# Side-chain replacements in a minibinder against an MJ1316 domain protein

Target, a bacterial MJ1316 RNA cyclic group end recognition domain-containing protein: MIPIQDLINRIKWDEEFKRGEFKIGYYDRFKKDIIYVSFSEIDFVPENHFLFEMTDAQGEVHTIPLHRVRRVYKNEKLIWERRAQEILEECVVEDEDEIL

Starting design, an 84-residue helical minibinder: HSAARAALALRRARRFARELRRMYKLIKKMSKEERQKILEMLAMDAMDVVMALKKYASKEDLRREKRRLRRLLYKILDVVKRNQ

The target site combined a largely nonpolar helical surface (A84, I87, L88, C91, V92), an aromatic and basic patch (Y27, R29, H67, R68, R70) and an acidic stretch (E94, D95, E98). The binder met it with its second and third helices.

All structures and effects on binding were computational predictions, not measurements. Each mutant carried replacements in the binder and was compared with the baseline, the best design up to that point.

## M44Q

The predicted effect of M44Q was stronger binding. In helix 2, methionine had rested against target Y27 and R68. Glutamine kept those contacts, reached target R29 and hydrogen-bonded to target R70, suggesting that an amide suited this polar patch. The mutant became the baseline.

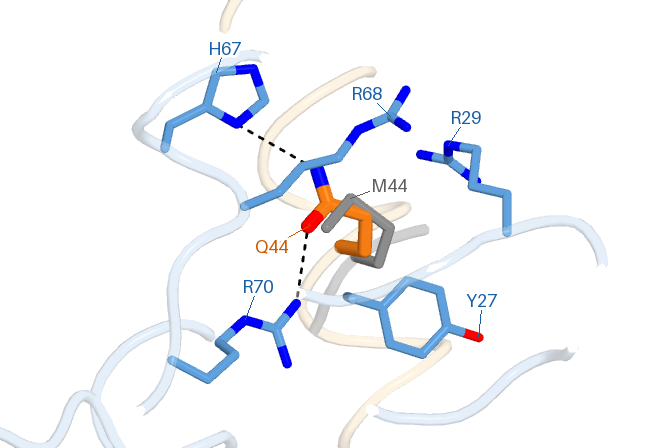
M44Q beside target Y27, R29, H67, R68 and R70, with the old side chain gray, the new one orange and target residues blue. The close-ups each come from a single predicted structure, whose polar contacts are dashed; the text counts only contacts that most of the models share.

## E40N and L77Q

Given E40N and L77Q, the model expected greatly diminished binding. In helix 2, N40 kept a backbone hydrogen bond to target R70 but lost the salt bridges to target R70 and R71 and the packing against Y27 and I34. In helix 3, Q77 touched target L88 but no longer Q85. Lost charge was a plausible cause, though neither replacement was tested alone. The baseline stood.

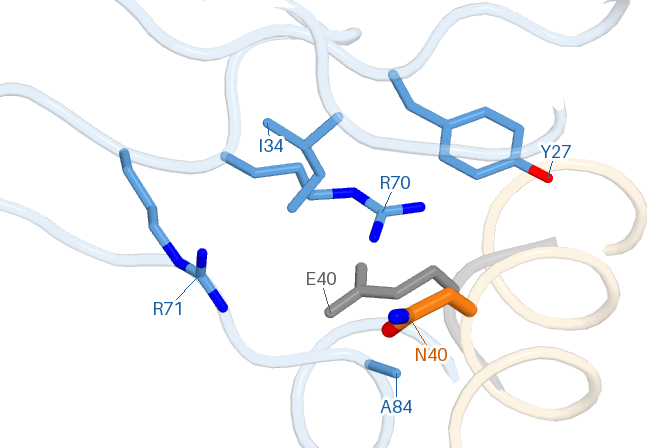
E40N with target Y27, I34, R70, R71 and A84.

## K66V and L77P

The predicted effect of K66V and L77P on affinity was detrimental. Valine in helix 3 still touched target V92 but could not reproduce lysine's hydrogen bond to the target V93 backbone or its salt bridge with E98. P77 left target Q85 and L88 and may have distorted the helix. Neither was kept.

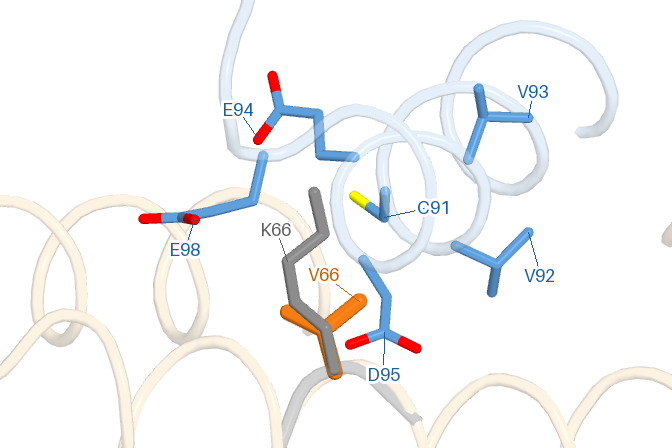
K66V with target C91, V92, V93, E94, D95 and E98.

## A46Y and K54L

Under A46Y and K54L, predicted affinity fell sharply. The model could not place this mutant reliably, and it was dropped. In helix 2, A46 had sat against target C91, while K54 only grazed target E98. Tyrosine may have been too bulky, but its contribution was not isolated.

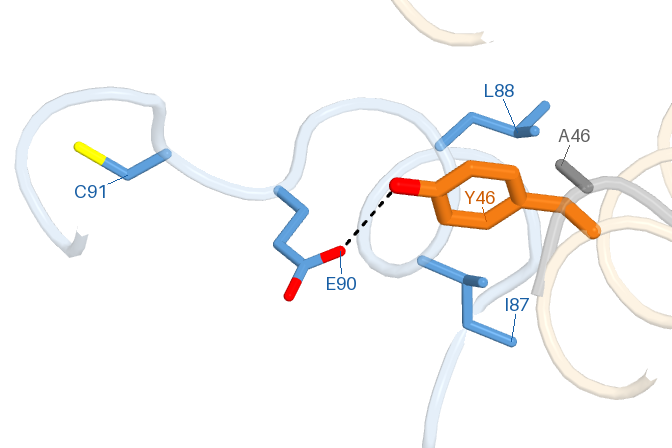
A46Y near target I87, L88, E90 and C91.

## Q44G and K66E

Modeling suggested that, upon Q44G and K66E, the binder lost much of its affinity. Glycine gave up the packing against target Y27, R29 and R68 and the hydrogen bond to target R70. E66 lost its hold on target V92, V93 and E98, where like charges would repel. Either change could have been responsible, and both were discarded.

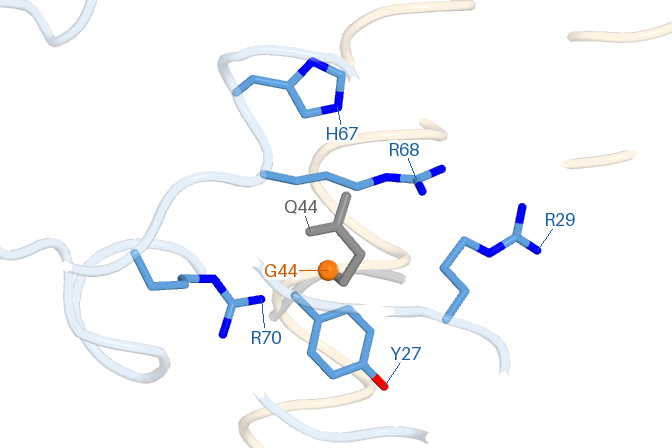
Q44G with target Y27, R29, H67, R68 and R70.

## E40D and M47I

The computed effect of E40D and M47I was tighter binding. The shorter D40 lost target I34 and R71 but, unlike asparagine, preserved the salt bridge with target R70. I47, also in helix 2, retained methionine's contacts with target I87 and C91 and added H67. Retained charge and branched nonpolar packing may both have mattered. The pair entered the baseline.

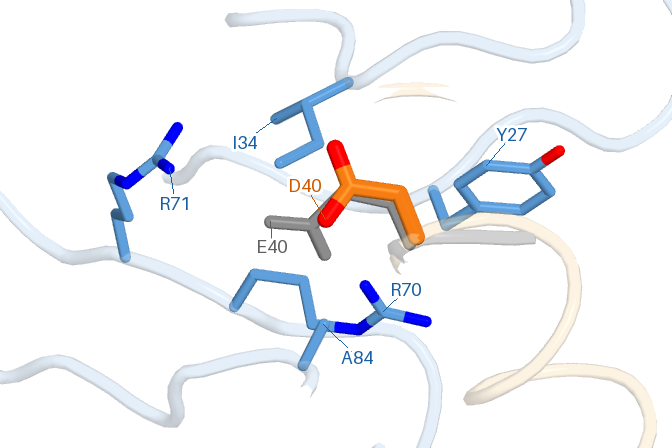
E40D with target Y27, I34, R70, R71 and A84.

## A43Q and L77Y

Given A43Q and L77Y, the model expected much poorer binding. No dependable binding arrangement emerged. A43 in helix 2 had nestled against target A84, I87 and L88, and L77 against target Q85, L88 and E89. Either larger side chain could have crowded the target helix. The baseline was retained.

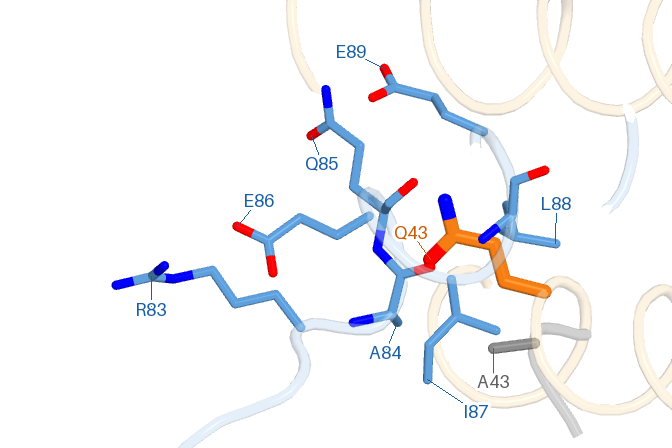
A43Q, laid onto the earlier design's pose, with target residues R83 through E89.

## V79I

No effect on affinity was expected from V79I. Neither side chain at this helix 3 position made lasting contact with the target, and valine stayed.

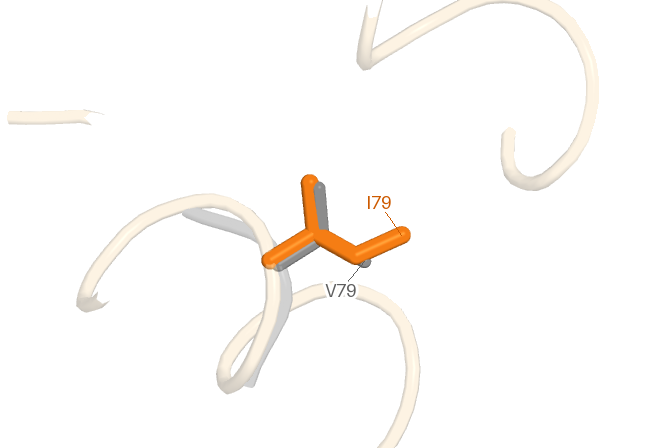
V79I, with no target residue close enough to draw.

## K29S and R82A

Under K29S and R82A, computed affinity hardly moved. These positions, in helices 1 and 3, lay outside the interface before and after, so their charges appeared dispensable for predicted binding. Neither replacement was adopted.

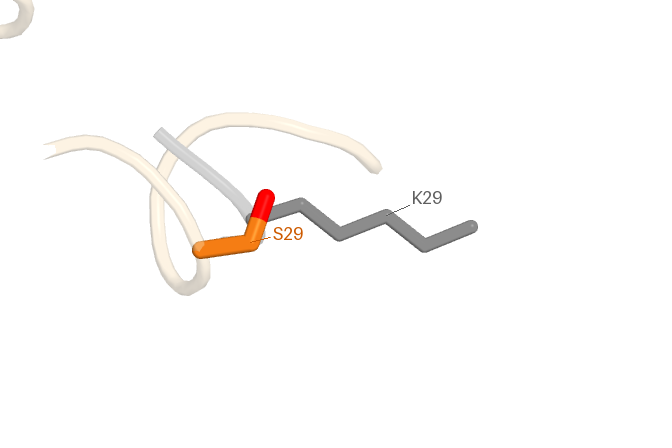
K29S, with no target residue near enough to show.

## A43I and K66E

Modeling suggested that, upon A43I and K66E, the binder suffered a large loss of affinity. Its position on the target became uncertain. Isoleucine added bulk where alanine had met target A84, I87 and L88, and glutamate reversed the charge of a lysine that had engaged target V92 and V93. Their effects could not be separated, and the mutant was set aside.

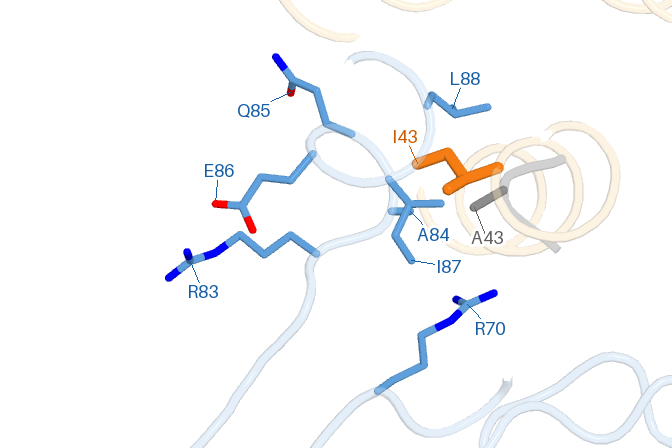
A43I, overlaid on the earlier design's pose, with target R70 and R83 through L88.

## R70K and L73V

The predicted effect of R70K and L73V was stronger binding. In helix 3, binder K70 still lay against target V92 but lacked arginine's hydrogen bond to that residue's backbone and its salt bridge with target E94. V73 kept leucine's contact with target L88, while binder A43 and L77 lost theirs. The contacts did not explain the gain. Both replacements joined the baseline.

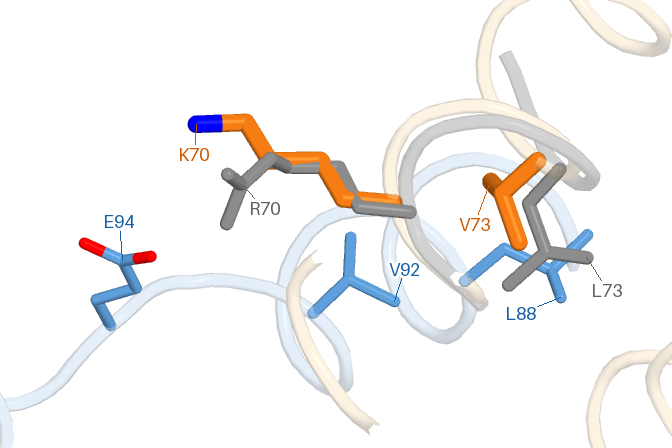
R70K and L73V with target L88, V92 and E94.

## A43V

Given A43V, the model expected severely diminished binding. Valine added target R70 and L88 to alanine's contacts with A84 and I87, but neighboring binder Q44 lost its hydrogen bonds to target R29 and H67. Even modest extra bulk apparently disturbed the fit, consistent with the glutamine and isoleucine mutants. Alanine stayed.

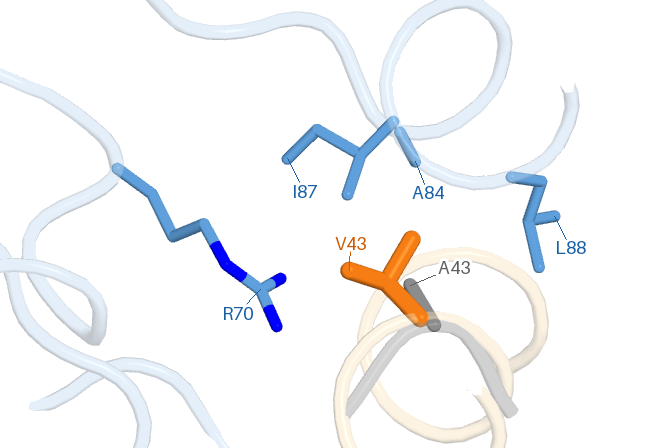
A43V with target R70, A84, I87 and L88.

## R67M

The predicted effect of R67M on affinity was negligible. Methionine in helix 3 lost arginine's salt bridge with target E94 and formed no stable contact, implying that the bridge contributed little. The baseline was unchanged.

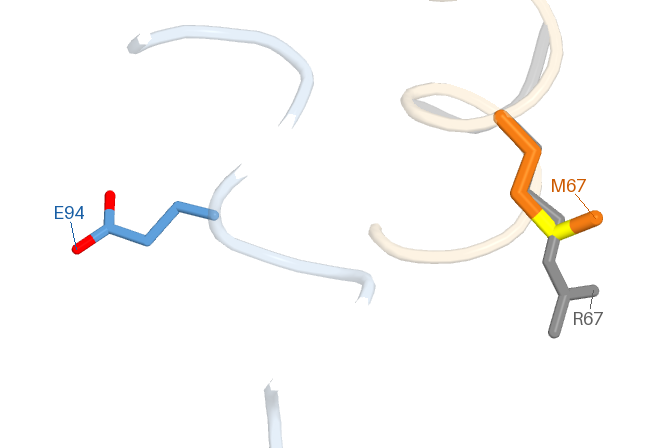
R67M near target E94.

## M41L and D48N

Under M41L and D48N, modeled affinity moved downward. Position 41 in helix 2 only brushed target Y27 with either side chain. Farther along that helix, neutral N48 lost the salt bridge with target R29, and binder Q44 also disengaged from that arginine. The missing charge was the likelier cause, although it was not isolated. Neither was carried forward.

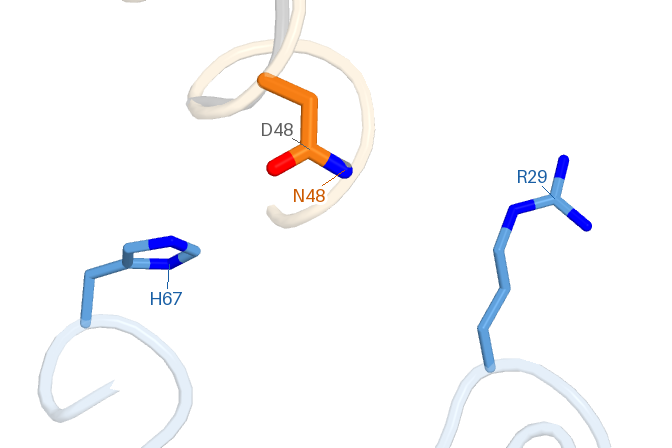
D48N with target R29 and H67.

## A46E

Modeling suggested that, upon A46E, the binder lost affinity. Glutamate reached target L88 and V92 as well as alanine's partner C91, but this placed a charge against a nonpolar surface. Together with the tyrosine mutant, the result pointed to a preference for a small, uncharged residue. Alanine was retained.

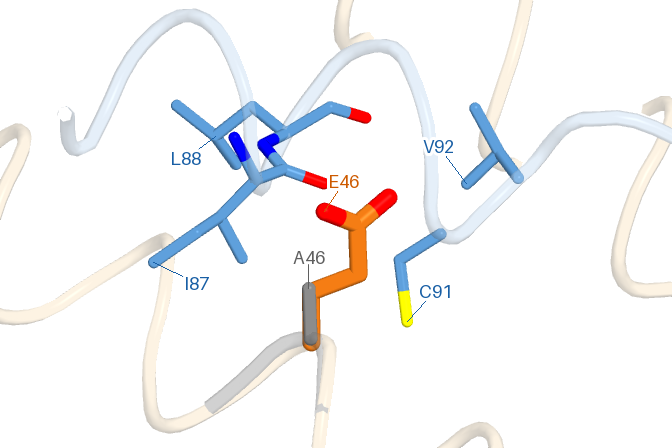
A46E with target I87, L88, C91 and V92.

## I47Q

The predicted effect of I47Q was weaker binding. Glutamine still touched target I87 and C91 but no longer H67, and binder Q44 lost its hydrogen bond to that histidine. An amide probably suited the nonpolar neighbors less well than isoleucine, which was kept.

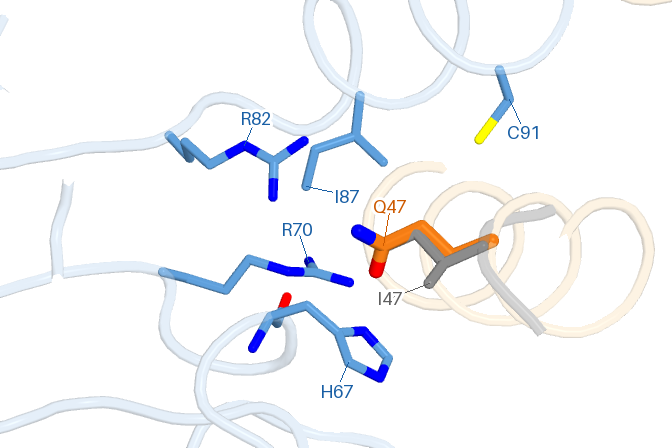
I47Q with target H67, R70, R82, I87 and C91.

## K66P

Given K66P, the model expected far weaker binding. Proline scarcely reached target V92, the bonds to target V93 and E98 disappeared, and the binder shifted on the target. Helix disruption may have compounded the loss of lysine's reach and positive charge, which the valine and glutamate mutants also lacked. Lysine remained.

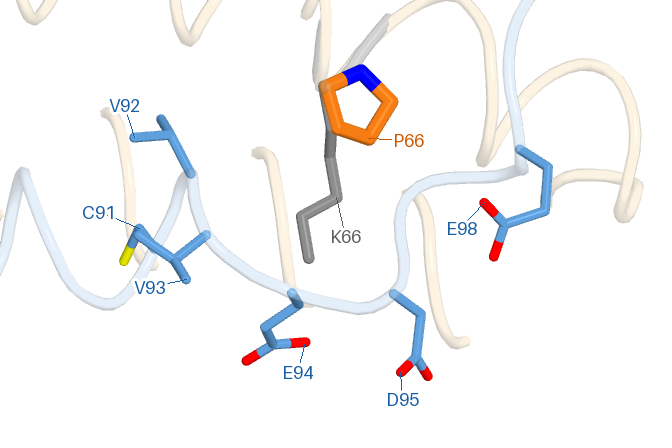
K66P with target C91, V92, V93, E94, D95 and E98.

## R67A

Essentially no effect on affinity was expected from R67A. Like methionine, alanine removed the salt bridge with target E94, again suggesting that this pairing was dispensable. The baseline stood.

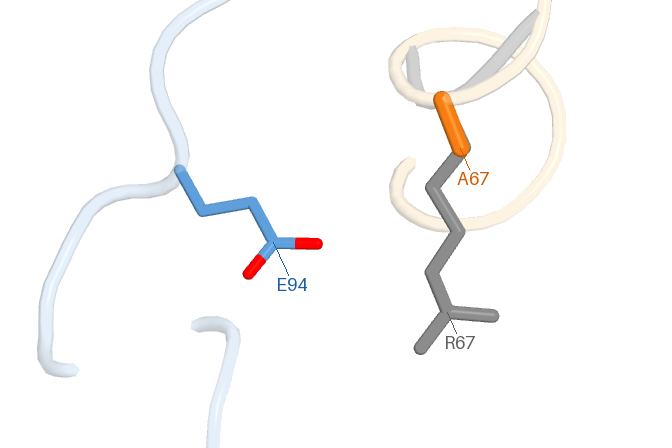
R67A near target E94.

## K54N and L69M

Under K54N and L69M, predicted affinity stayed about level. N54 lost the salt bridge with target D95, while M69 in helix 3 settled against target V92, which leucine had only skimmed. Binder K66 lost its contacts with target V92 and E98, so gains and losses may have offset each other. The pair was not adopted.

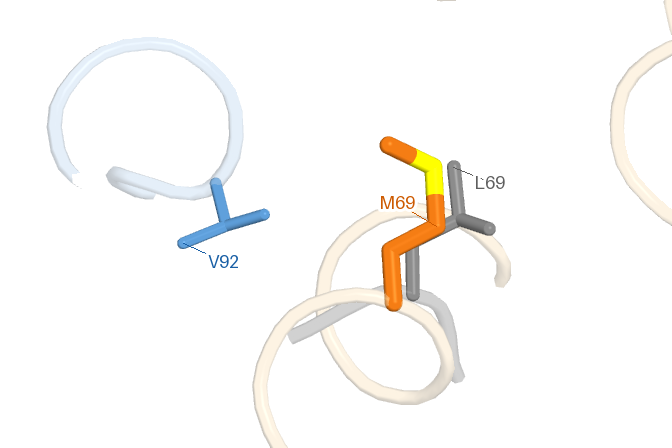
L69M beside target V92.

## What the target wants from a binder

The best design carried E40D, M44Q, M47I, R70K and L73V. Its modeled interface was confident, and it was predicted to bind far better than the starting design.

Final sequence: HSAARAALALRRARRFARELRRMYKLIKKMSKEERQKILDMLAQDAIDVVMALKKYASKEDLRREKRRLKRLVYKILDVVKRNQ

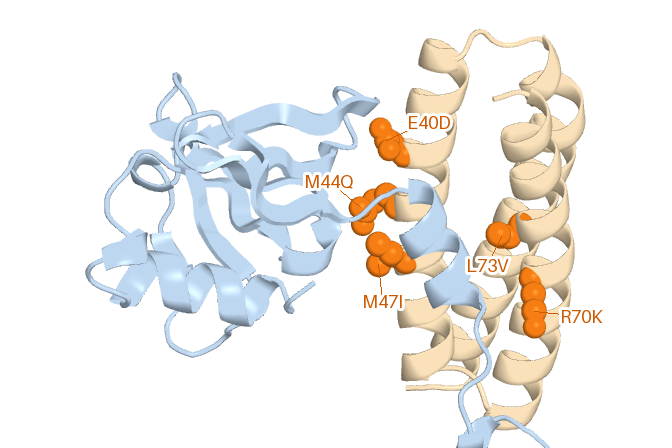
The final complex, with the target pale blue, the binder pale orange and side chains that differ from the start as orange spheres.

Against the target's aromatic and basic patch, the predictions favored a hydrogen-bonding glutamine at binder position 44. They also favored acids at binder positions 40 and 48, facing target R70 and R29, although that evidence came from paired replacements.

Along the target's nonpolar helix, they favored alanine at binder positions 43 and 46 and a hydrophobic residue such as isoleucine at 47. Binder K70, V73 and L77 covered the rest of that helix, though none was tested alone. Lysine was preferred at binder position 66, where it reached target V92, the V93 backbone and E98. The salt bridge from binder position 67 appeared optional.

The predictions argued against extra bulk at binder position 43, bulk or charge at 46, a polar amide at 47, and proline or an acid at 66. Added contacts did not ensure better predicted binding when the side chain's size or polarity was mismatched to the site.